# Side-chain chemistry at a minibinder interface with Streptomyces RelE/StbE

The site examined on the Streptomyces mRNA interferase RelE/StbE posed a mixed chemical problem. Its strands carried hydrophobic side chains interspersed with polar and charged groups, so a binder had to cover nonpolar surface while accommodating neighbours normally solvated by water. A helical minibinder of 68 residues was varied against this site, each variant being compared with the working design, the best obtained up to that point. All structures and binding outcomes were computed rather than measured.

Target sequence: MATYEIRFVTEAARQRDSLPAGARRELEKALKEMKANPFKKGKKGSNEVWYWDFGSTGQIMYLVSNRIVTVTVLRLTYV

Starting binder sequence: SFTVKAALAFLSIFNKLVPDGKKASTMQKIIASLKEYAKKTPYKAQVELLFEIFEEFLEVLIEEEENQ

Co-folded model of the target and the binder:
Amino acid sequence: MATYEIRFVTEAARQRDSLPAGARRELEKALKEMKANPFKKGKKGSNEVWYWDFGSTGQIMYLVSNRIVTVTVLRLTYV
Amino acid sequence: SFTVKAALAFLSIFNKLVPDGKKASTMQKIIASLKEYAKKTPYKAQVELLFEIFEEFLEVLIEEEENQ
């Protein structure tokens, strides 16, 4: 089984680094699951963009490439 | 961020208007133009984020076209 590399575009990396500690821990749990299977709890939206919830109010918006075995995080939202 | 929202809005229009067989090639041209624009704009960071997102989306488009 392939393990996906997680990439963050610049803005998403800033969003990650700005999360409160609790939300950051929930994000890390979600990323660990995504590395193993980015489709398991992902919901596919329009334009090949995927969404994965973390914590009670967080959402990861991402792309998946099976060719280069990579998940690219485009945006994090957290309320 | 405004730039991510703008990128997604653009991609929605792009996917609607560009024929399936031309999406990867058209996106490559858009990225090239943005890279040139980034060299001479006061908004370099925003333009770089935009083509960074488009480069990742290009990988998805290439994969889709290979699977069709």

## 1. T3V+T26V

Binder residues T3, in helix 1, and T26, in helix 2, had no persistent contact with the target. With both changed to valine, predicted binding was on par with that of the starting design, which was retained. Neither valine engaged the target, which probably explains the indifference.

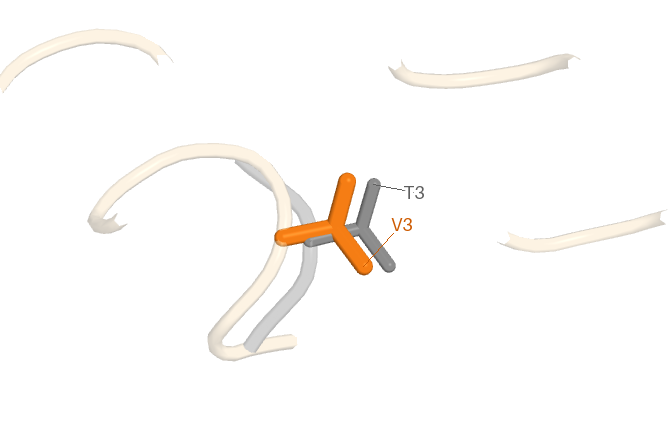
The T3V mutation, with the old side chain gray and the new one orange; target residues, blue in other close-ups, are too distant to be drawn. These views use one predicted model apiece and draw its polar contacts as dashes; the description keeps to bonds found in a majority of the models.

## 2. K5D+E52M

Binder K5, in helix 1, lay near the similarly charged target R75, while E52, in helix 3, rested against target V9 and hydrogen-bonded to the backbone and side chain of T10. Introduced together, K5D+E52M impaired predicted binding. The variant could not be placed reliably on the target, so loss of the T10 hydrogen bonds was only a possible cause.

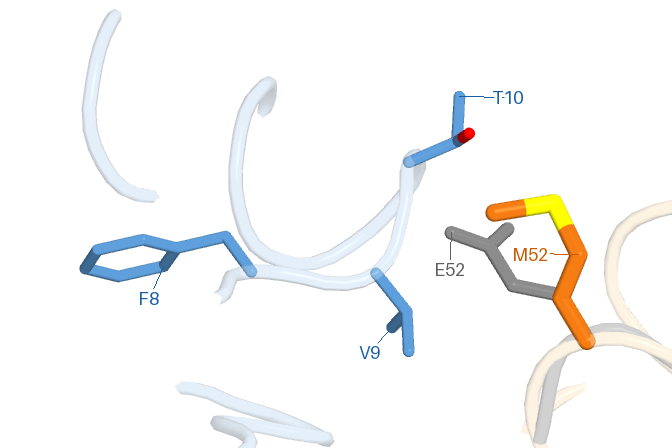
E52M, with the variant superimposed on the earlier design's pose beside target F8, V9 and T10.

## 3. L8Y

Binder L8, in helix 1, lay against target M61. In the prediction, L8Y appeared to impair binding. No dependable binding geometry emerged, although a larger ring with a polar tip may have fitted poorly in the space leucine had occupied.

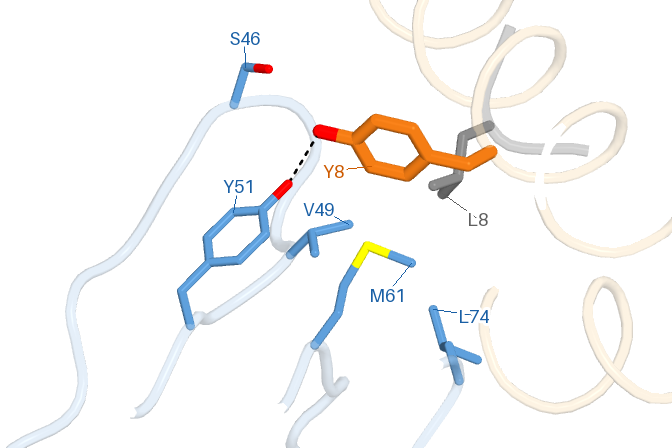
L8Y among target S46, V49, Y51, M61 and L74.

## 4. F57Y

Binder F57, in helix 3, contacted target L63. F57Y was predicted to make a far tighter binder, and this variant became the working design. Tyrosine kept the L63 contact, reached target N47 and hydrogen-bonded to its backbone. Binder S12 also gained a hydrogen bond to N47, while binder S1 lost its packing against target E11. The added hydroxyl probably anchored the ring to the target's main chain without sacrificing hydrophobic contact.

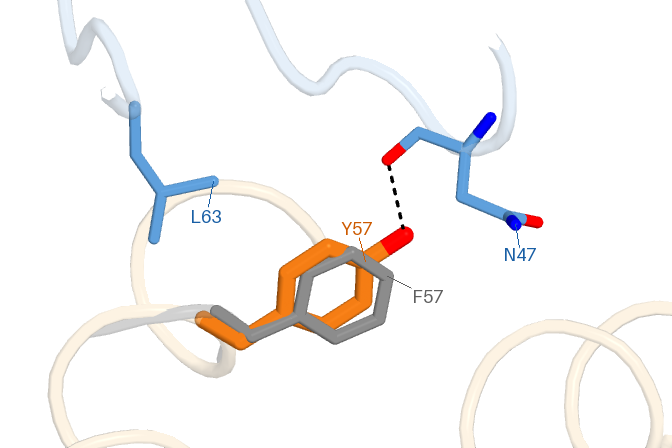
F57Y beside target N47 and L63.

## 5. S1K+E59L

The binder's N-terminal S1 made a backbone hydrogen bond to target E11, and its E59, in helix 3, formed a salt bridge with target R67 and touched I68. The computed effect of S1K+E59L on binding was negative. K1 kept the backbone bond, but L59 only grazed target R7 and I68. Binder L49 shifted from target V9 and E11 to T10, and binder E66 paired with R67. The penalty could not be assigned to either mutation alone.

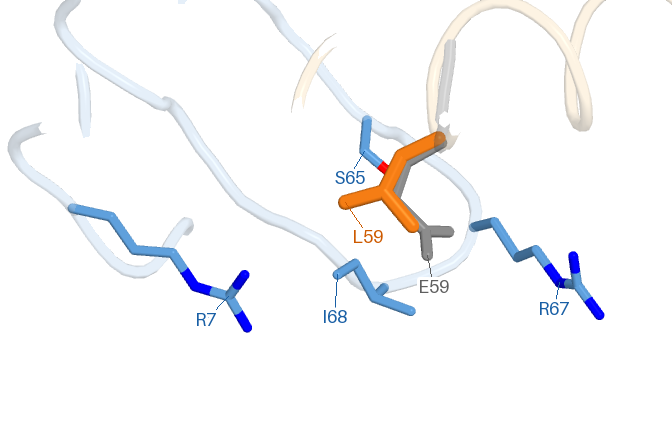
E59L with target R7, S65, R67 and I68.

## 6. E64D

Binder E64, late in helix 3, rested against target E48 despite their shared charge. Modelled binding of the E64D variant matched that of the working design, which was kept. The shorter aspartate lost the packing but stayed near E48, presumably leaving the repulsion unresolved.

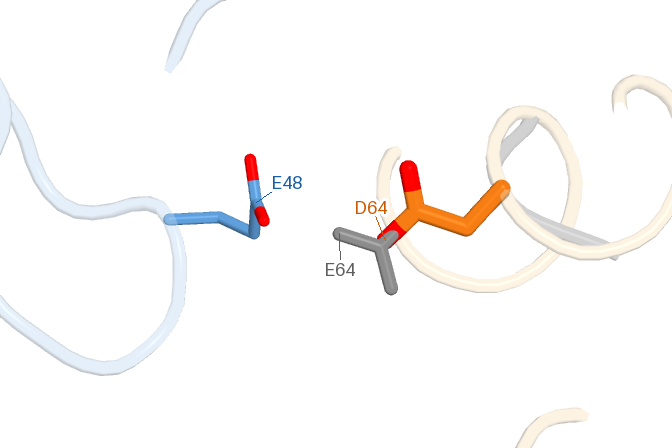
E64D next to target E48.

## 7. S1H

Binder S1 was hydrogen-bonded through its backbone to target E11. When introduced into this binder, S1H weakened predicted binding. Histidine made only glancing contact with target E11 and Q15, and the lost hydrogen bond may have outweighed a new contact between binder I53 and target V9.

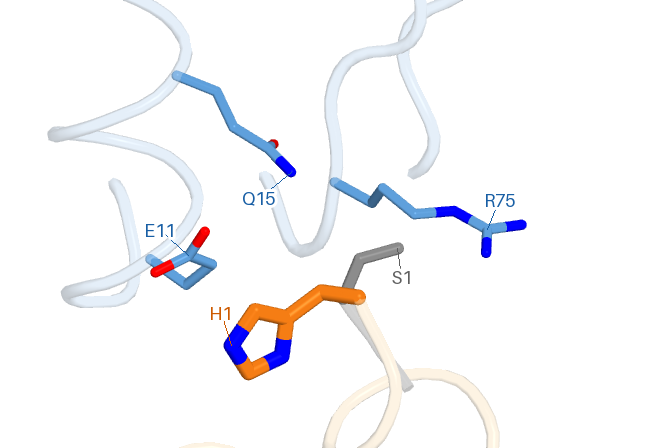
S1H near target E11, Q15 and R75.

## 8. E56A

Binder E56, in helix 3, formed a salt bridge with target R7 and both touched and hydrogen-bonded to T72. E56A appeared to improve computed binding and was carried forward. Alanine retained only the T72 packing, and the bond from binder S12 to target N47 also disappeared. These losses did not explain the gain; possibly, desolvating the glutamate had cost more than its polar contacts returned.

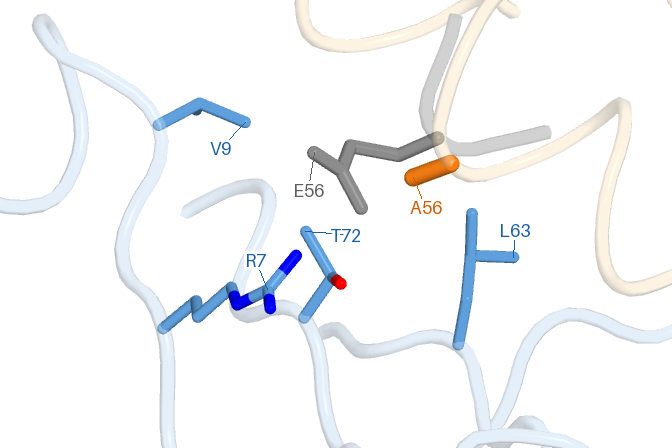
E56A with target R7, V9, L63 and T72.

## 9. S12G

Binder S12, in helix 1, now only brushed target N47. S12G was predicted to make the binder neither tighter nor looser and was not adopted. Glycine sat just as marginally against N47, suggesting that the serine hydroxyl contributed little in this background.

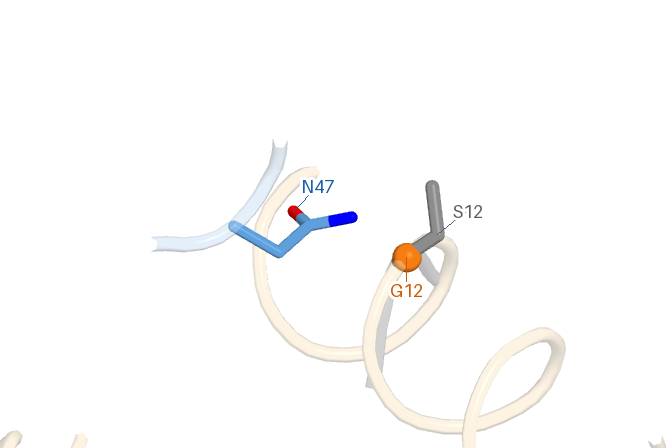
S12G beside target N47.

## 10. A45P

Binder A45, in helix 3, had no lasting target contact. The modelled effect of A45P was neutral, and alanine stayed. Proline likewise remained clear of the target. Although it often disrupts helices, it may have been tolerated because it lay early in this one.

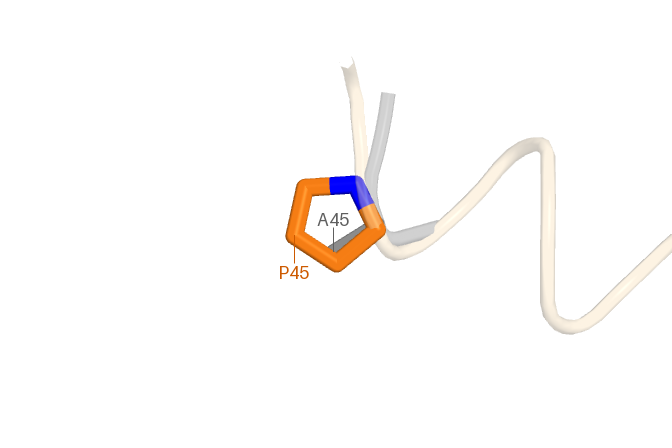
A45P, with no target residue near enough to be drawn.

## 11. E59M

Binder E59 paired with target R67 and leaned on I68. Predicted binding of the E59M variant was comparable to that of the working design, which remained unchanged. Methionine preserved the I68 contact, while binder I62 packed against R67 and binder E66 formed a salt bridge with it, perhaps compensating for the lost pair.

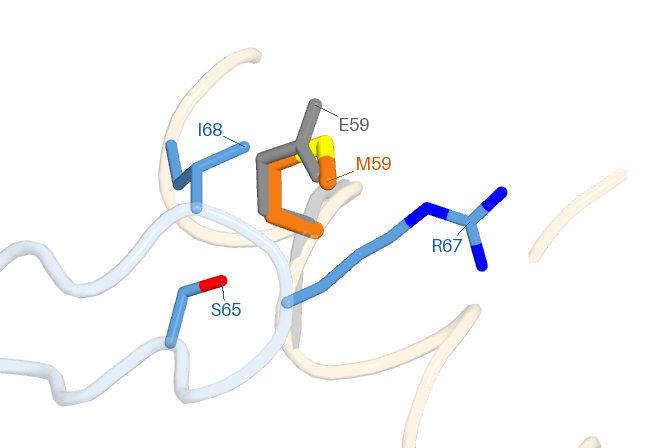
E59M among target S65, R67 and I68.

## 12. V60I

Binder V60, in helix 3, sat against target E48. Introducing V60I had no appreciable effect on predicted binding, so valine was kept. Isoleucine additionally reached target L63 and V64. Elsewhere, binder S12 bonded to target N47 and binder I62 met target R67, but binder E64 lost its packing on E48. The broader contact brought no evident benefit.

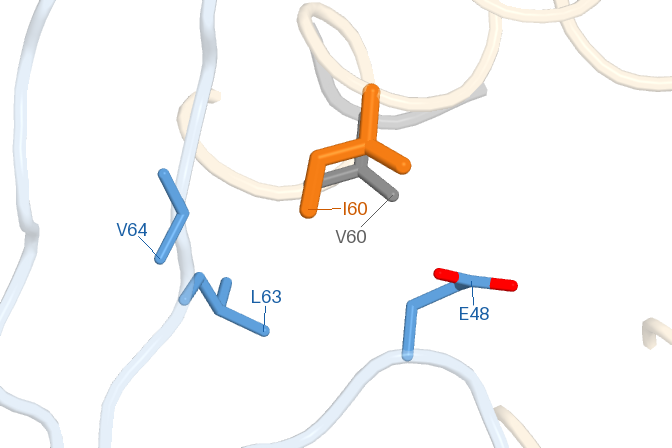
V60I with target E48, L63 and V64.

## 13. E52Y

Binder E52 touched target V9 and hydrogen-bonded to T10. E52Y appeared to impair binding in the model. The ring spread across target R7, F8 and V9, but the T10 bonds vanished, as did the contact of binder L49 with target E11. Aromatic packing was apparently a poor substitute for the carboxylate's hydrogen bonds.

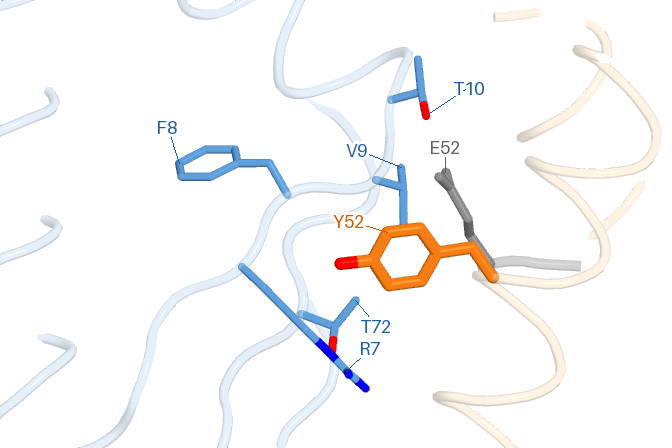
E52Y with target R7, F8, V9, T10 and T72.

## 14. V4Y+E52S

Binder V4, in helix 1, rested on target R75, while binder E52 engaged target V9 and T10. V4Y+E52S was predicted to make a far looser binder. Y4 contacted target E11, L74 and R75 and hydrogen-bonded to the L74 backbone, whereas S52 scarcely reached V9. Among other shifts, binder L8 moved from target M61 to L74, and binder L49 lost target E11. Both the missing T10 bonds and rearrangement around the bulky tyrosine could have contributed.

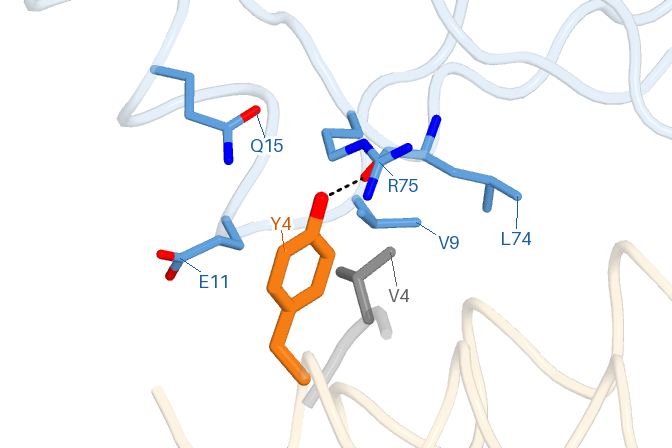
V4Y among target V9, E11, Q15, L74 and R75.

## 15. K5D+F51I

Binder K5 still faced the positive charge of target R75, and binder F51, in helix 3, made no sustained target contact. The predicted effect of K5D+F51I was positive, and both mutations entered the working design. D5 formed a salt bridge with R75, I51 stayed off the interface, and binder S12 regained its bond to target N47. Replacing repulsion with attraction was the plausible explanation, although neither mutation was tested alone.

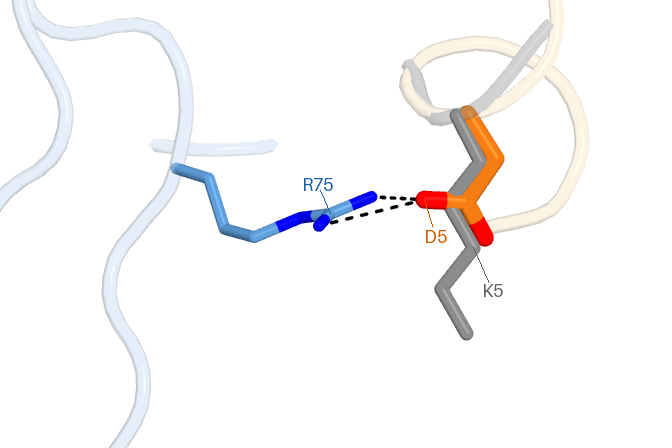
K5D beside target R75.

## 16. E59D+E64K

Binder E59 engaged target R67 and I68, while binder E64 abutted the acidic target E48. Computed binding of the E59D+E64K variant was level with that of the working design, which was retained. K64 formed a salt bridge with E48, whereas D59 kept the I68 contact but lost the bridge to R67. The changes may have cancelled, or each may have mattered little.

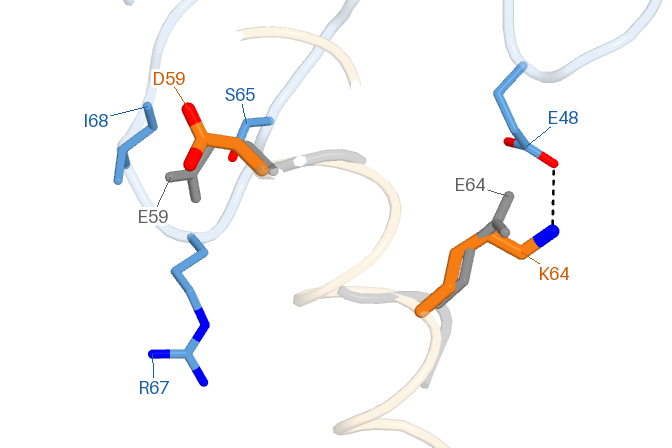
E59D+E64K with target E48, S65, R67 and I68.

## 17. E52V

Binder E52 continued to contact target V9 and hydrogen-bond to T10. When introduced, E52V reduced predicted binding. Valine hardly met V9 and offered no side-chain partner for T10, a loss that new packing between binder E59 and target S65 apparently did not offset.

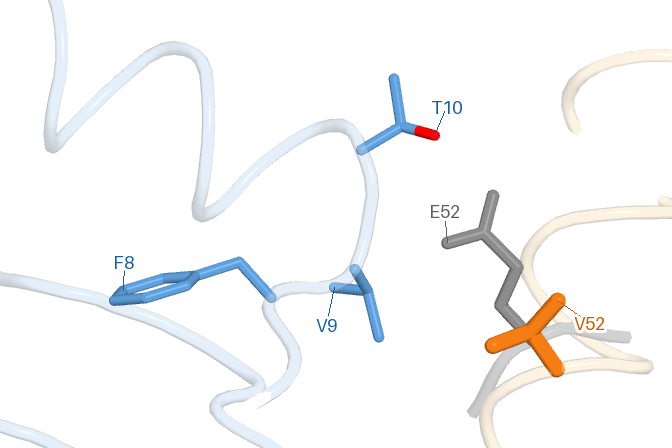
E52V near target F8, V9 and T10.

## The resulting design and the preferences of the site

The best design overall carried K5D+F51I+E56A+F57Y. It ranked far above the start in predicted binding, and its interface was modelled with confidence.

Final binder sequence: SFTVDAALAFLSIFNKLVPDGKKASTMQKIIASLKEYAKKTPYKAQVELLIEIFEAYLEVLIEEEENQ

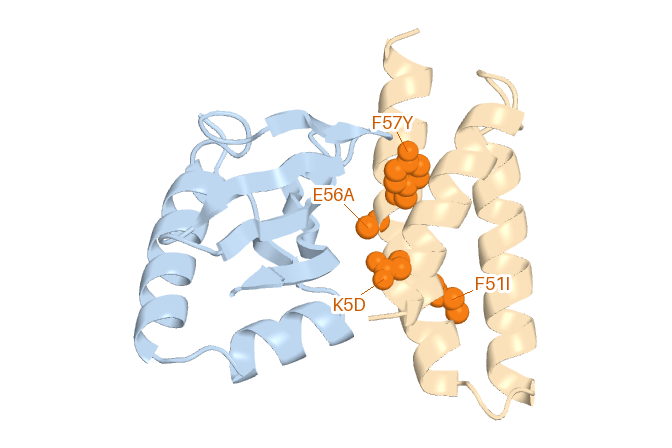
The whole final complex, with the target pale blue, the binder pale orange and side chains differing from the start as orange spheres.

The predictions favored an interface carried chiefly by binder helix 3. Tyrosine at 57, combining packing on target L63 with a hydrogen bond to the N47 backbone, gave the largest gain. Alanine was preferred to glutamate at 56, opposite target T72. Glutamate suited position 52, probably through its bonds to target T10, since every variant replacing it fared worse. Binder L49, I53 and E63, along with N15 in helix 1, also contacted the target but were never varied.

Toward the binder's N-terminus, the predictions favored serine at 1, leucine at 8 against target M61, and aspartate at 5 opposite target R75, the last supported only in combination with I51. Binder positions 3, 12, 26, 45, 60 and 64 tolerated the substitutions tried, and 59 accepted methionine or, alongside K64, aspartate. The changes to avoid were histidine at 1, tyrosine at 8 and removal of the carboxylate at 52, with lysine at 1, tyrosine at 4 and leucine at 59 suspect only from paired mutations.